# Mutating a minibinder against a SPOR domain-containing protein

The target was a SPOR domain-containing protein from *Stutzerimonas balearica*.

Target sequence: APAPAPQASPAPTVTVAPRPVAAPSRDSTVSSAAQSWYSQQPGSRYLVQVVGTRAEKNAKALVQEYGGEFRYFVKNHQGKPLYVVTYGSFASRAQAVDAVKELPAKLQAGKPWVRSFSSVQGEIRSAQ

Starting binder sequence: MSIRDILRYFGGRYYPLVMRLFRLLRRRKRQRGPSEEEEERFQDEVNELAAAFEENGMGLTEFLELRAAMEEALE

All structures and outcomes here are computed predictions, untested by experiment.

## Trial 1: Gln43Gly

In a word, the prediction for Gln43Gly was worse. Gln43, in the binder's third helix, had rested against target Trp113, and the variant could not be docked reliably. Glycine offers no side chain to cover that ring and tends to destabilize helices. The starting binder remained the working design.

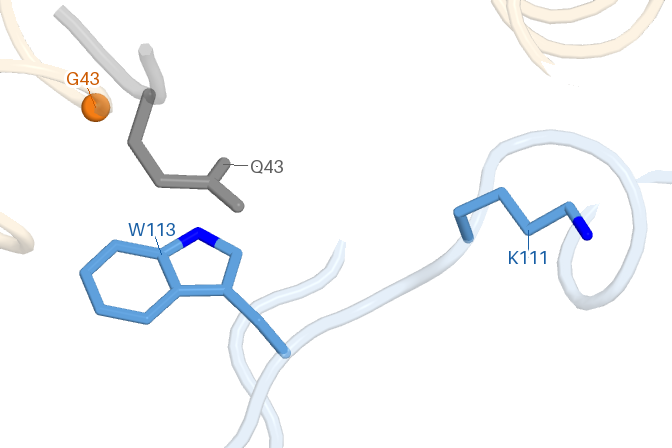
Gln43Gly near target Lys111 and Trp113, with the old side chain gray, the new residue orange and target residues blue. Here and below, any dashes link polar atoms that lie close in one sampled model; the description keeps to bonds found in a majority of the models.

## Trial 2: Gln43Trp + Asp44Glu + Glu54Thr + Leu64Tyr

These mutations produced weaker predicted binding. The original residues had met target Trp113, His77, Thr53 and Val51, respectively. Larger rings may have crowded the interface, or threonine may have fallen short of Glu54's hydrogen bond partners, but no dependable complex emerged to show which.

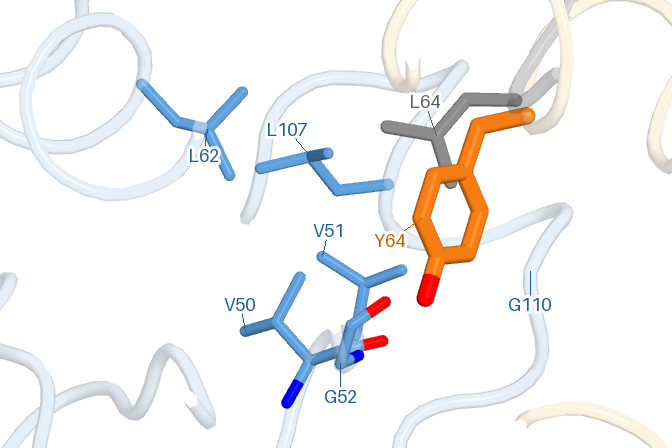
Leu64Tyr, overlaid on the earlier pose, near target Val51, Leu62 and Leu107.

## Trial 3: Glu40Trp + Leu60Ser

This variant's estimated affinity was lower than the working design's. Binder Glu40 had lain against target Trp113, and Leu60, in the fourth helix, against target Val51, Thr53 and Asn58. The new placement was uncertain, although small, polar serine plausibly covered less of that patch.

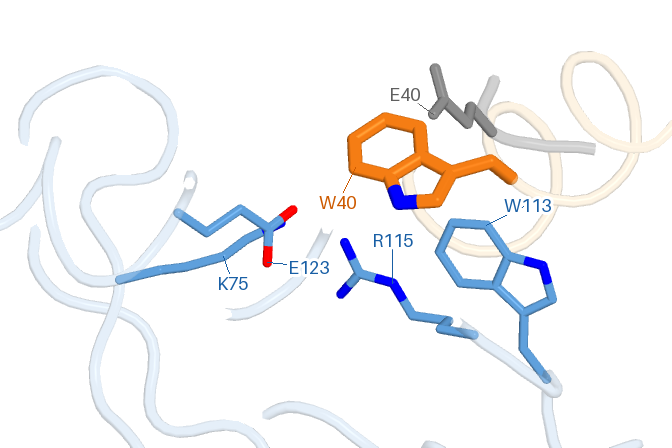
Glu40Trp, overlaid on the earlier pose, near target Trp113, Arg115 and Glu123.

## Trial 4: Glu39Tyr + Asp44Ser + Leu64Met + Arg67Gln

With these mutations, the working design remained the better predicted binder. They altered contacts with target Trp113, His77 and Val51, and removed the arginine that hydrogen-bonded to the backbone of target Gly110. Without a credible arrangement, the cause could not be assigned.

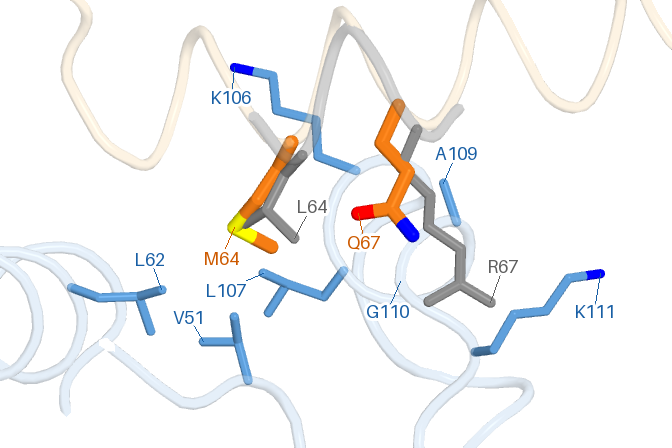
Leu64Met and Arg67Gln near target Val51, Gly110 and Lys111.

## Trial 5: Leu60Ser + Leu64Ile

The computed verdict on this pair was unfavorable. Both leucines had touched target Val51, and the variant found no convincing fit. Isoleucine preserved hydrophobic character, so suspicion fell on Leu60Ser, though it was not tested alone.

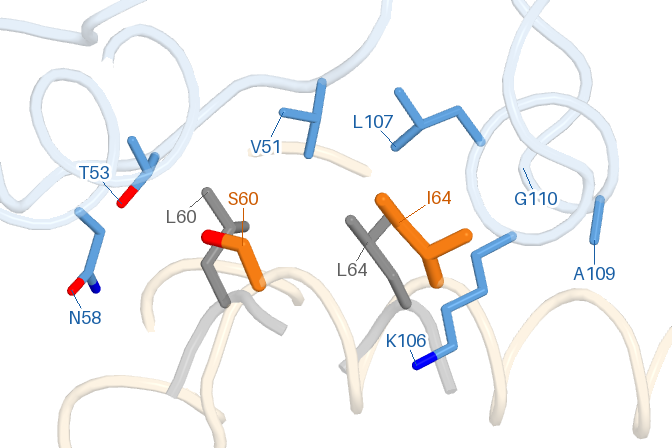
Leu60Ser and Leu64Ile near target Val51, Thr53 and Asn58.

## Trial 6: Glu48Arg + Arg67Lys

The result was weaker modelled binding. Binder Glu48 had hydrogen-bonded to target His77 and Gln78, and Arg67 to the Gly110 backbone. The first mutation reversed a charge, while the second kept the charge but reduced hydrogen-bonding options. The complex was too uncertain to separate their effects.

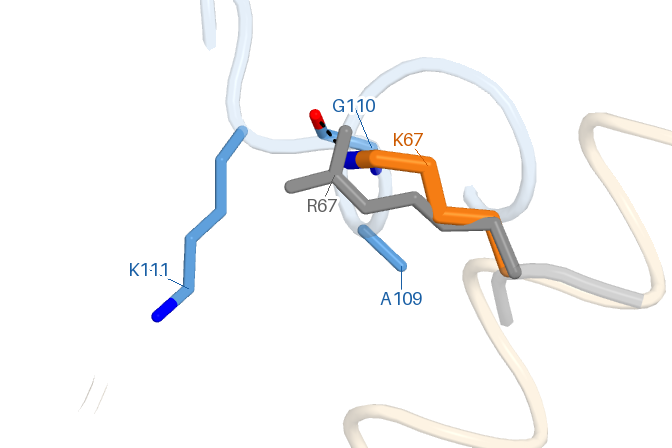
Arg67Lys near target Ala109, Gly110 and Lys111.

## Trial 7: Glu40Lys + Gln43Phe + Glu54Gln + Glu65Asp

Estimated affinity fell below that of the working design. The mutations changed two neighbors of target Trp113, neutralized a hydrogen bond partner of target Thr53, and shortened binder Glu65, which had formed a salt bridge with target Lys106. No reliable binding geometry was available to distinguish these effects.

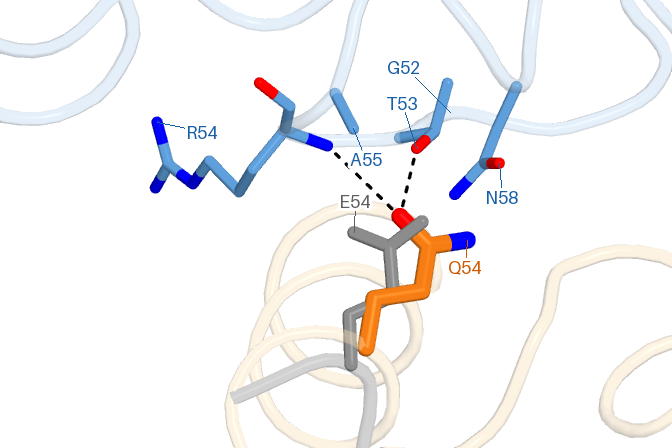
Glu54Gln near target Thr53, Arg54 and Asn58.

## Trial 8: Leu60His

Leu60His was predicted to bind less well than the working design, and its placement was unresolved. This single mutation suggested that the patch formed by target Val51, Thr53 and Asn58 suited an aliphatic side chain better than a polar ring, consistent with both serine variants.

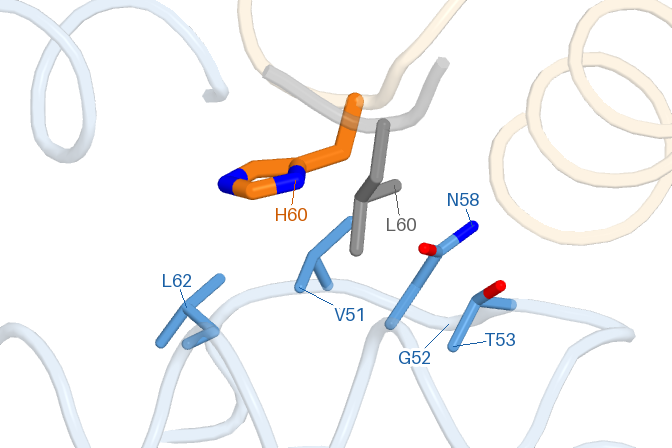
Leu60His near target Val51, Thr53 and Asn58.

## Trial 9: Leu64Thr + Ala68Trp

In short, the prediction was worse. Threonine reduced the hydrophobic surface facing target Val51, while tryptophan added bulk where alanine had only grazed target Ala109. Either might explain why the variant had no well-defined position.

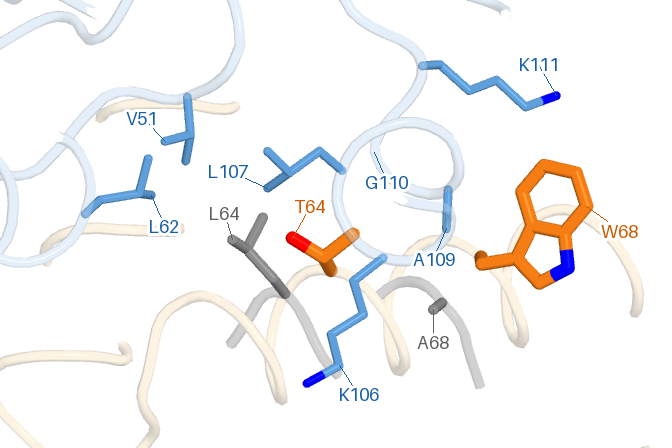
Leu64Thr and Ala68Trp near target Val51, Lys106 and Ala109.

## Trial 10: Glu39Asn + Glu40Tyr

This pair yielded weaker predicted binding, leaving the starting binder as the working design. Both glutamates had leaned on target Trp113. An aromatic neighbor can suit tryptophan, but no trustworthy complex showed such a pairing.

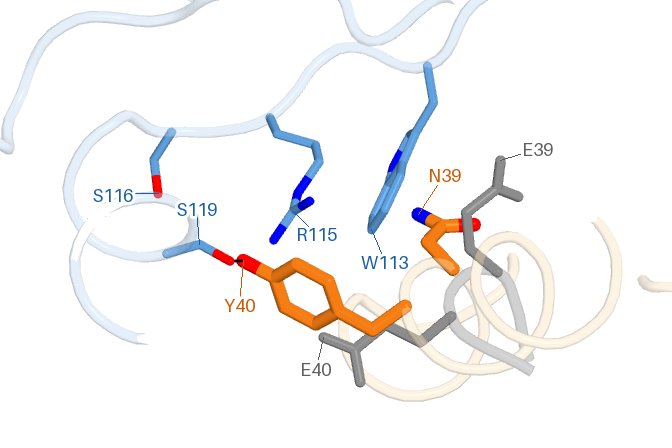
Glu39Asn and Glu40Tyr near target Trp113 and Arg115.

## Trial 11: Asn47Leu

The estimated affinity of Asn47Leu was far higher than the working design's. Like asparagine, leucine touched target Leu82, presumably making a better hydrophobic match. The binder also shifted, losing the hydrogen bond from its Glu48 to target His77 and bringing its Asp44 near the like-charged target Glu123. The contacts therefore explained the gain only partly. This variant became the working design.

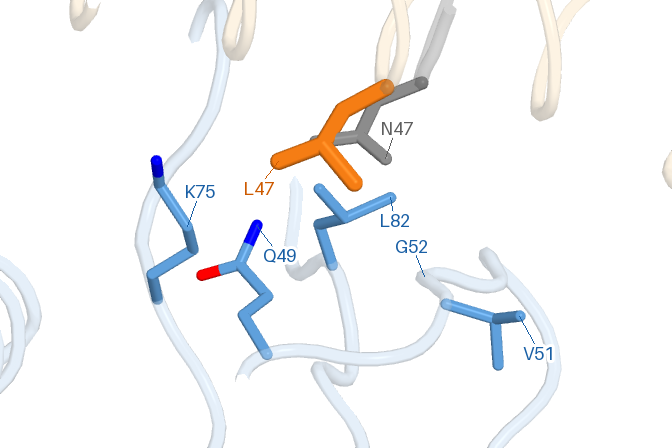
Asn47Leu near target Val51, Gly52 and Leu82.

## Trial 12: Leu47Asn + Glu71Ala

With this pair, the working design was outperformed in the prediction. The restored asparagine touched target Leu82 and hydrogen-bonded to the Gly52 backbone. Ala71 gave up glutamate's contact with target Lys111 and only brushed Ala109. Elsewhere, binder Arg28 reached target Lys111 and binder Glu36 hydrogen-bonded to Trp113. Binder Asp44 lost both a salt bridge with target Lys75 and its proximity to Glu123, which binder Glu40 now approached.

The new working design differed from the start only by Glu71Ala, so that mutation accounted for its advantage over the start. A smaller side chain may have let the helix settle more favorably.

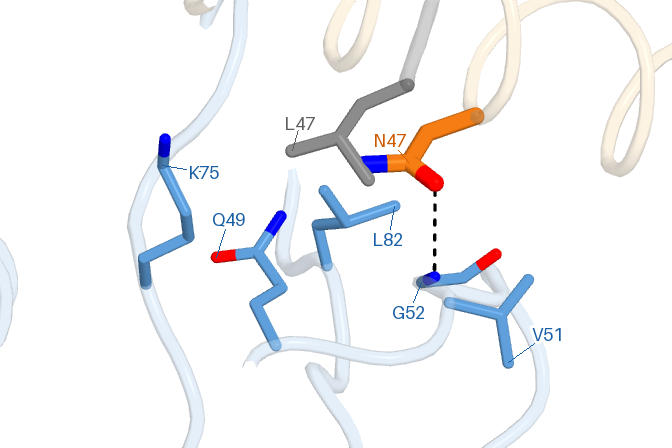
Leu47Asn near target Gly52 and Leu82.

## Trial 13: Leu25Phe + Glu48Ser + Thr61Arg + Leu64Ile

The computed verdict on these mutations was favorable. Phe25, in the binder's second helix, reached target Lys111, where leucine had made no lasting contact. Ser48 preserved hydrogen bonds to target His77 and Gln78, and Arg61 formed a new salt bridge with target Glu65. Ile64 kept leucine's contacts with target Val51, Leu62 and Leu107 and added Lys106.

Binder Phe63 also met target Val51, and binder Arg67 bonded to the Val50 backbone, while the contacts gained by Arg28 and Glu36 disappeared. No single mutation could be credited, and all four entered the working design.

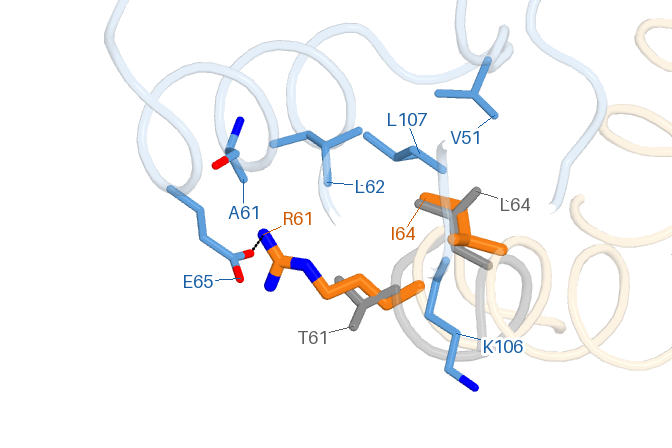
Leu64Ile and Thr61Arg near target Val51, Leu62, Glu65 and Leu107.

## Trial 14: Phe42Ile + Ile64Met

These mutations produced weaker predicted binding. Ile42 lost phenylalanine's contact with target Lys111, and Met64 retained target Val51 and Leu62 but lost Lys106 and Leu107. Binder Phe25 and Gln43 also disengaged from Lys111. New contacts from binder Ser48 and Ala71 apparently did not compensate, and the pair was discarded.

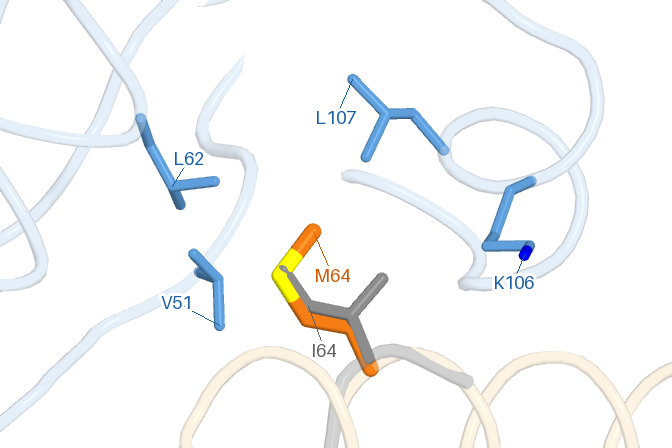
Ile64Met near target Val51, Leu62, Lys106 and Leu107.

## Trial 15: Glu54Tyr + Ile64Phe + Glu65Gln + Glu72Trp

Estimated affinity was far lower than the working design's, and the variant could not be placed with confidence. It removed binder Glu54's hydrogen-bonding carboxylate and the charge that paired with target Lys106. It also introduced rings facing target Val51 and Ala109, possibly crowding the fourth helix.

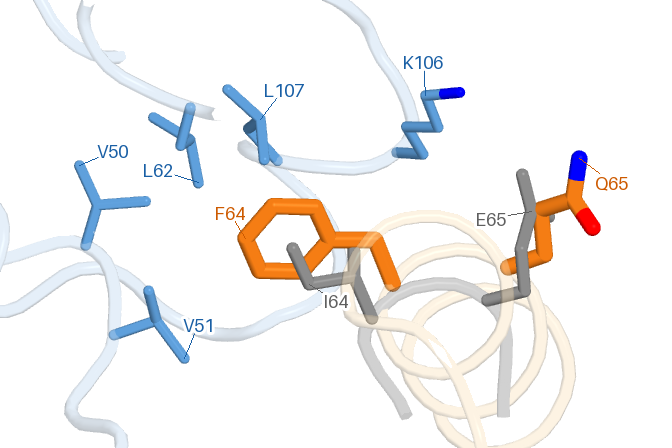
Ile64Phe and Glu65Gln near target Val51, Leu62 and Lys106.

## Trial 16: Glu54Tyr

With Glu54Tyr alone, the working design was roughly matched in predicted binding. Glutamate had hydrogen-bonded to target Thr53 and Asn58 and the backbones of Arg54 and Ala55. Tyrosine instead lay against Thr53 and bonded to the Gly52 backbone, while binder Leu60 gained contact with Val51. The preceding trial's large loss therefore probably involved its other mutations. The working design kept glutamate.

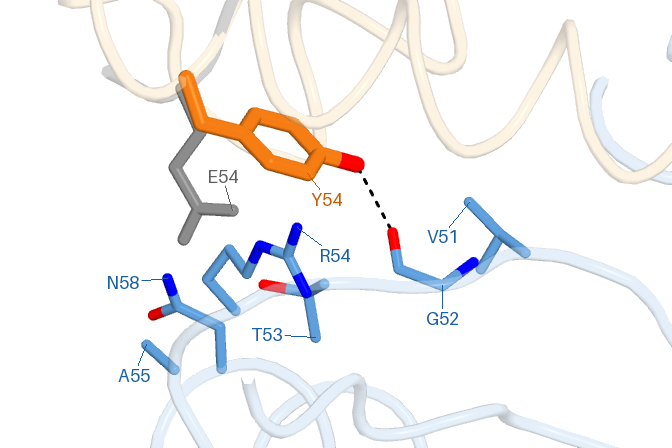
Glu54Tyr near target Gly52, Thr53 and Arg54.

## The final design

The best design came from trial 13 and carried Leu25Phe + Glu48Ser + Thr61Arg + Leu64Ile + Glu71Ala. It was predicted to bind far better than the start, with a confidently modelled interface.

Final binder sequence: MSIRDILRYFGGRYYPLVMRLFRLFRRRKRQRGPSEEEEERFQDEVNSLAAAFEENGMGLREFIELRAAMAEALE

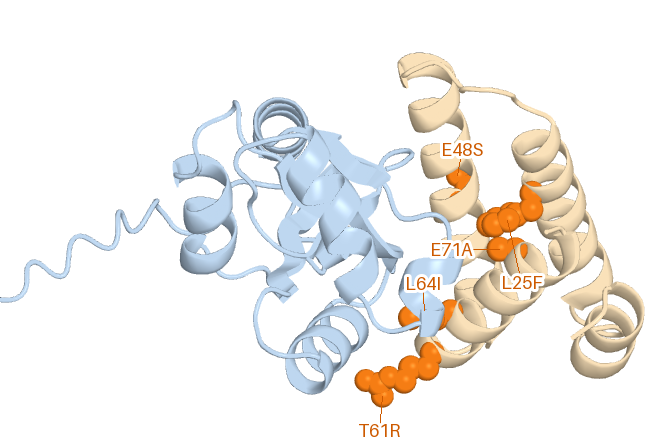
The final complex, with the target pale blue, the binder pale orange and side chains differing from the start as orange spheres.

## What the target wants from a binder

The predictions favored aliphatic side chains at binder positions 60 and 64, covering target Thr53 and Asn58 and the hydrophobic Val51, Leu62 and Leu107. Around target Lys111 and Trp113, they favored phenylalanines at 25 and 42 and glutamine at 43, flanked by Glu39 and Glu40. A small residue at 71 helped, and either leucine or asparagine could serve at 47, facing target Leu82.

The favored polar contacts joined binder Asp44 and Ser48 to the target's His77 and Gln78 region, binder Arg67 to the Val50 backbone, binder Arg61 to target Glu65, and binder Glu65 to target Lys106. Position 54 accepted glutamate or tyrosine.

The predictions most directly disfavored glycine at 43 and histidine at 60. Serine at 60, and threonine, methionine or aromatic residues at 64, also appeared only in poorer variants, but always alongside other mutations.